Student: A phenylalanine on a strand of the target, a DUF4397 domain-containing protein, has several nanobody side chains gathered around it.

The target is: MQIKKLLPLLLMLFACGKEATIKPPPKAAYLMFYNGAPDFYNAKSMVLVNNQHAGQLAYNDNGRGLIGAYNSSLYQFTDTGDFRIAFSDSTIKAAKITEGIYHFADKKHYTIYLADSLGFYETMYTSDDVNPDPGMAKIRLLHLSPDAGAVSLLLDKSAVKGIQDLHFRGVTDYIPVSPDVKPAIRIMNGDNQLVRKSFPLEAGKCYTMILRGYNNTPDGDVNKTLNLSTIINF

The starting nanobody is: EVQLVESGGRLVRTGGSLRLSCAASGSTSSIDKMGWFRQAPGKEREVVALIDVSGPYEWHADFVKGRFTISRDNAKNTVYLQMNSLKPEDTAVYYCAARLRETYKNYWGQGTQVTVSS

What holds them together?

Tutor: That residue, F120, meets binder K33, F37, L50, A97, R99 and N106. Nearby, binder W59 lies against target L118, and binder E44 forms a salt bridge with target R169. Numbering is sequential along each chain, not an antibody scheme. All structures and binding effects here come from prediction and scoring, not measurement.

Student: What do K33R in CDR1 and N106S in CDR3 do?

Tutor: The mutant is superior by the score and becomes the incumbent. R33 keeps the F120 contact and adds a hydrogen bond to the target's L118 backbone, while the shorter S106 gives up one to the Y121 backbone. Framework R45 and W108 gain contacts with target E122, though CDR2 loses hydrogen bonds. Neither mutation can be credited alone.

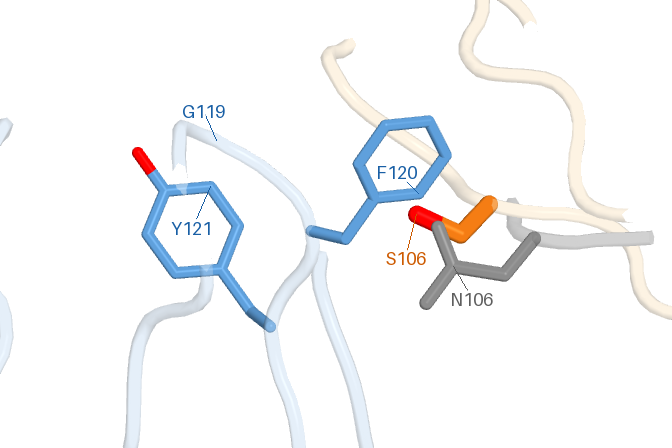
N106S beside target G119, F120 and Y121, with the old side chain gray, the new orange and target residues blue. Dashes in these pictures mark polar contacts in a single prediction; the text goes by what most predictions agree on, which may be fewer bonds.

Student: With those carried forward, how about A98Y and R99H in CDR3?

Tutor: They are predicted to be strongly deleterious. A98 grazed F120 and R99 rested on target G119 and F120, but the mutant has no reliable placement, so its contacts cannot explain why.

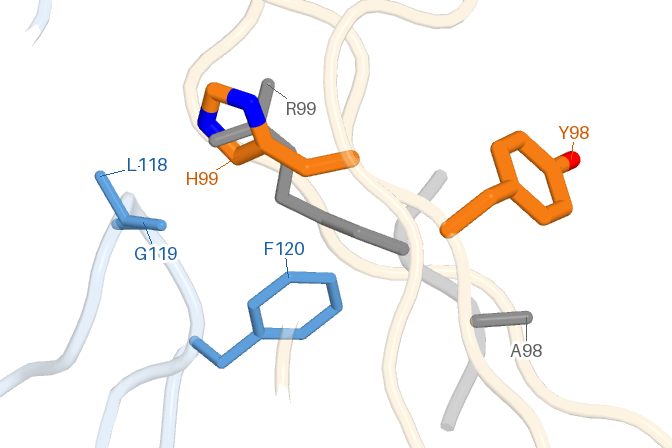
R99H and A98Y near target L118, G119 and F120.

Student: And W59D in CDR2 with E102V in CDR3?

Tutor: Far inferior by the score, with no trustworthy pose. W59 covered target L118 and D147, whereas E102 only brushed I92. Putting a carboxylate beside D147 in place of a broad ring is a plausible cause.

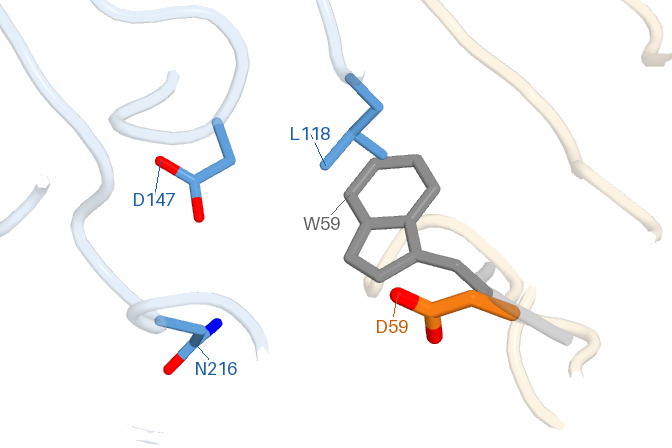
W59D near target L118, D147 and N216.

Student: What about R99E with S106R?

Tutor: The prediction is strongly deleterious, and the binding mode is uncertain. Both positions bordered F120, so reversed charge at one or added bulk at the other could disturb that patch.

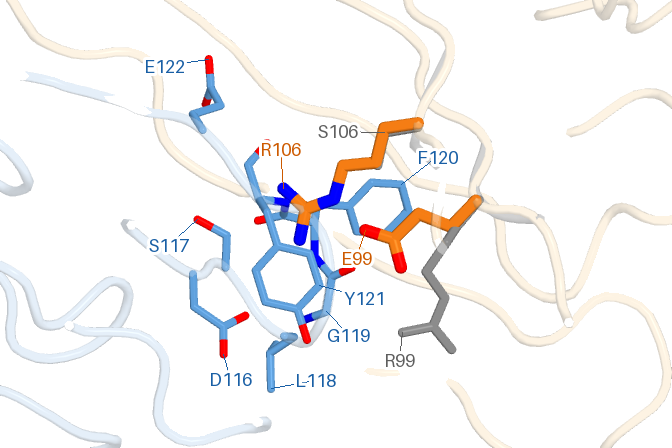
R99E and S106R laid onto the earlier pose, along target D116 to E122.

Student: Suppose we combine W59Y and S106F.

Tutor: That mutant is far inferior by the score and cannot be placed with confidence. Tyrosine may cover L118 less well than tryptophan, or phenylalanine may crowd the space serine occupied beside F120.

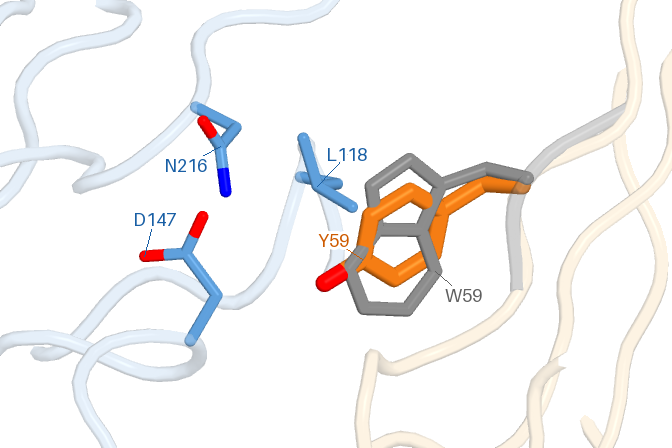
W59Y superimposed on the earlier pose, near target L118, D147 and N216.

Student: How does Y57K in CDR2 fare with S106T?

Tutor: It is inferior by the score. T106 settles against F120 and binder V47 gains target P146, but K57 only skims target P218, where the tyrosine rested. Added contacts need not improve a design.

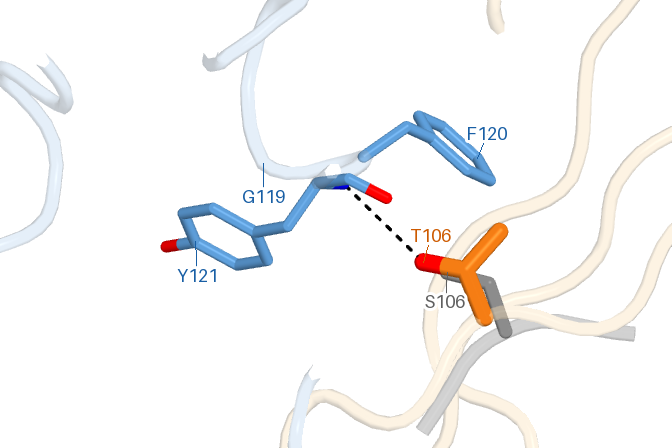
S106T beside target G119, F120 and Y121.

Student: What happens with L50Y and W59G, both in CDR2?

Tutor: They are predicted to be strongly deleterious. Y50 keeps L118 but trades F120 for P218. Glycine, lacking a side chain, loses the tryptophan's hold on L118 and D147. Poorer hydrophobic packing is the likely cost.

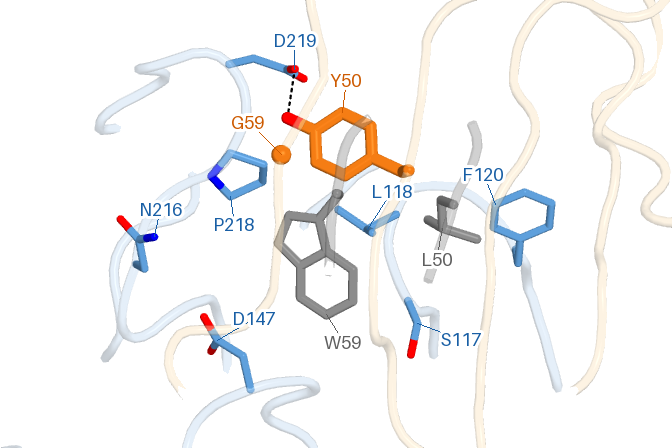
L50Y and W59G among target L118, F120, D147 and P218.

Student: And Y57K paired with K105R in CDR3?

Tutor: Neutral in the prediction, so the incumbent stays. K57 exchanges packing on P218 for a salt bridge with target D219, while R105, like the lysine, just grazes target K96 and I97. This hints that S106T was the earlier liability, unless R105 compensates here.

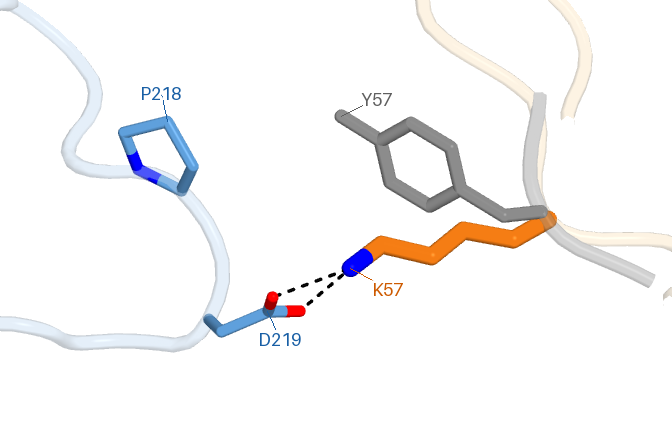
Y57K beside target P218 and D219.

Student: What if Y57S accompanies K105R?

Tutor: The mutant is about level by the score and is not kept. S57 makes no lasting target contact and R105 stays peripheral, suggesting that the ring against P218 is dispensable here.

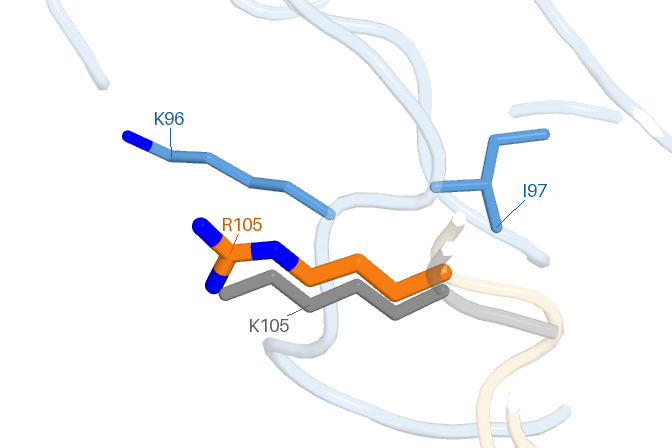
K105R beside target K96 and I97.

Student: How about M34Y in CDR1 with A98W?

Tutor: That pair is predicted to be deleterious. Both positions hardly reach F120 before or after, and binder W108 loses E122. The large rings may strain the nanobody's own packing without adding interface.

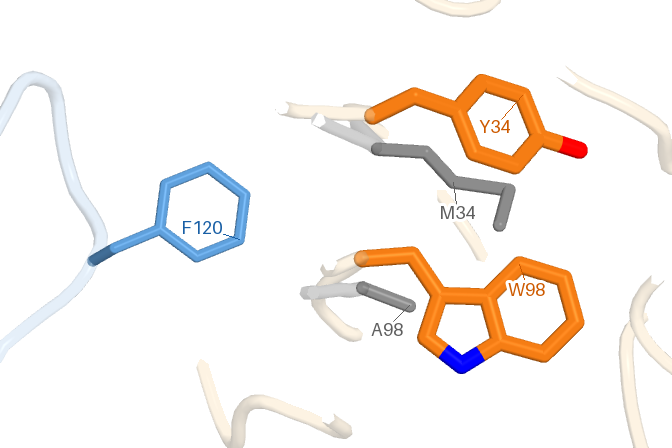
M34Y and A98W near target F120.

Student: What do R33F and R99M give?

Tutor: A mutant far inferior by the score, with no dependable pose. Both arginines lay against F120, and R33 donated a hydrogen bond to the L118 backbone, which a phenylalanine side chain cannot do. Hydrophobicity alone seems insufficient here.

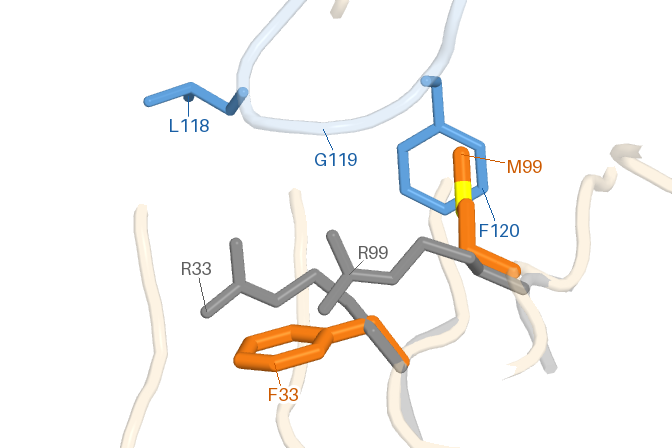
R33F and R99M laid onto the earlier pose, near target L118, G119 and F120.

Student: And Y104R with K105R in CDR3?

Tutor: This is predicted to be beneficial and becomes the incumbent. Y104 only brushed target D89, I97 and Y121. R104 packs against those and F40, forms a salt bridge with D89, and hydrogen-bonds to Y121 and the D39 backbone. Its long, positively charged side chain suits these acceptors. R105 still makes only glancing contact, so R104 probably drives the gain, though it never appears alone.

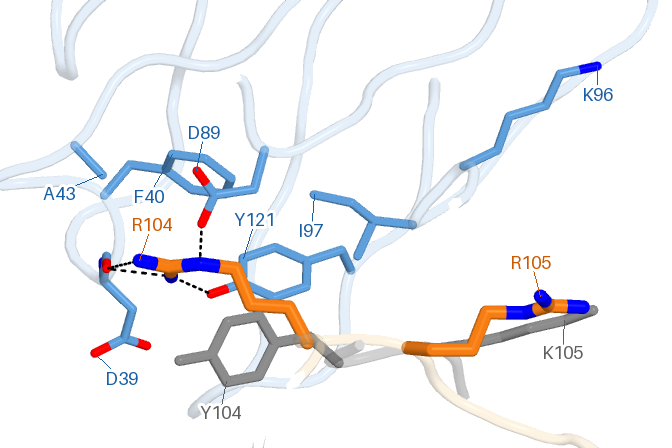
Y104R and K105R among target D39, F40, D89, I97 and Y121.

Student: On that background, what about D52Y in CDR2 and E102R?

Tutor: Superior by the score, so both are carried forward. Y52 lightly touches L118 and P218, where aspartate had no stable contact, and position 102 still only brushes I92. Binder R33 leaves F120 and gains a salt bridge with target D39, despite nearing positive K224. Removing acidic residues might help, but the direct contacts explain little.

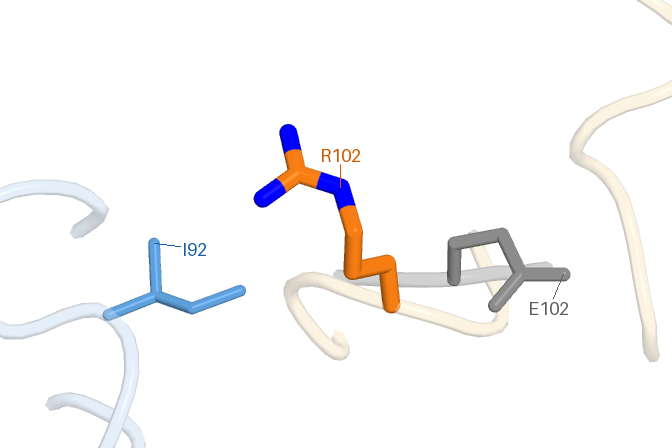
E102R near target I92.

Student: What follows from P56D in CDR2 and R105E?

Tutor: They are predicted to be deleterious. Position 56 stays off the target, while E105 keeps the arginine's contact with target A95 but loses I97. Binder Y57 and W59 lose hydrogen bonds to the target backbone, perhaps because proline helped shape their loop.

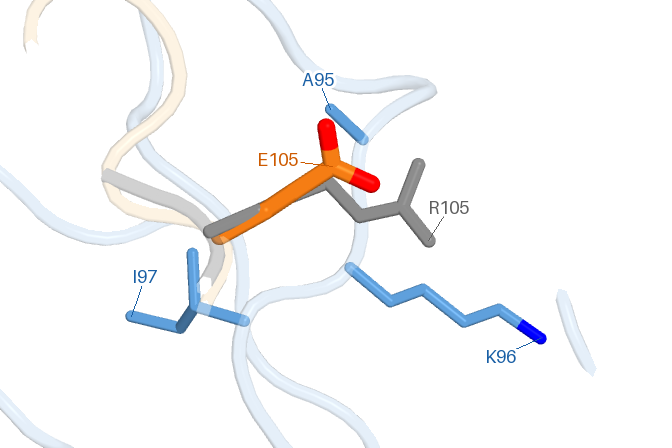
R105E beside target A95, K96 and I97.

Student: Which design is best overall?

Tutor: The one carrying K33R, D52Y, E102R, Y104R, K105R and N106S. It is far superior to the start by the score, with a confidently predicted interface.

Its sequence is: EVQLVESGGRLVRTGGSLRLSCAASGSTSSIDRMGWFRQAPGKEREVVALIYVSGPYEWHADFVKGRFTISRDNAKNTVYLQMNSLKPEDTAVYYCAARLRRTRRSYWGQGTQVTVSS

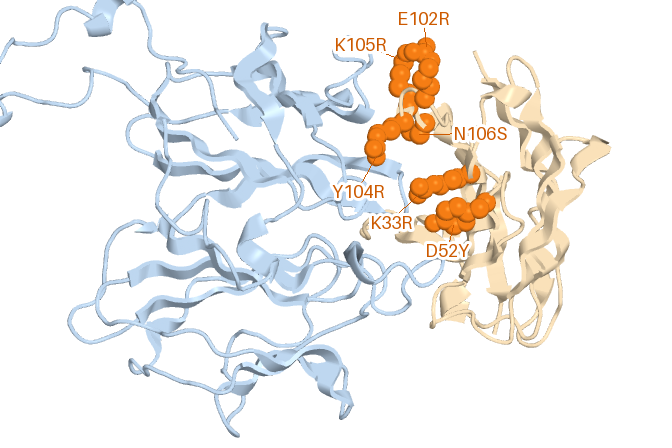
The whole final complex, with the target pale blue, the binder pale orange and side chains that differ from the start as orange spheres.

Student: So what does this target want from a binder?

Tutor: The predictions favor hydrophobic cover over target L118 and F120, supplied by binder F37, V47, L50, W59, A97 and W108. Around it they favor arginines: R33 toward target D39 and the L118 backbone, R99 across G119 and F120, and R104 toward D89 and Y121. Binder E44 complements target R169. A small serine suits position 106, while 57 appears tolerant. They disfavor mutants that replace W59 or R99, add bulk at 98 or 106, or introduce acidic residues into CDR2 or CDR3, though each of those warnings rests on paired mutations.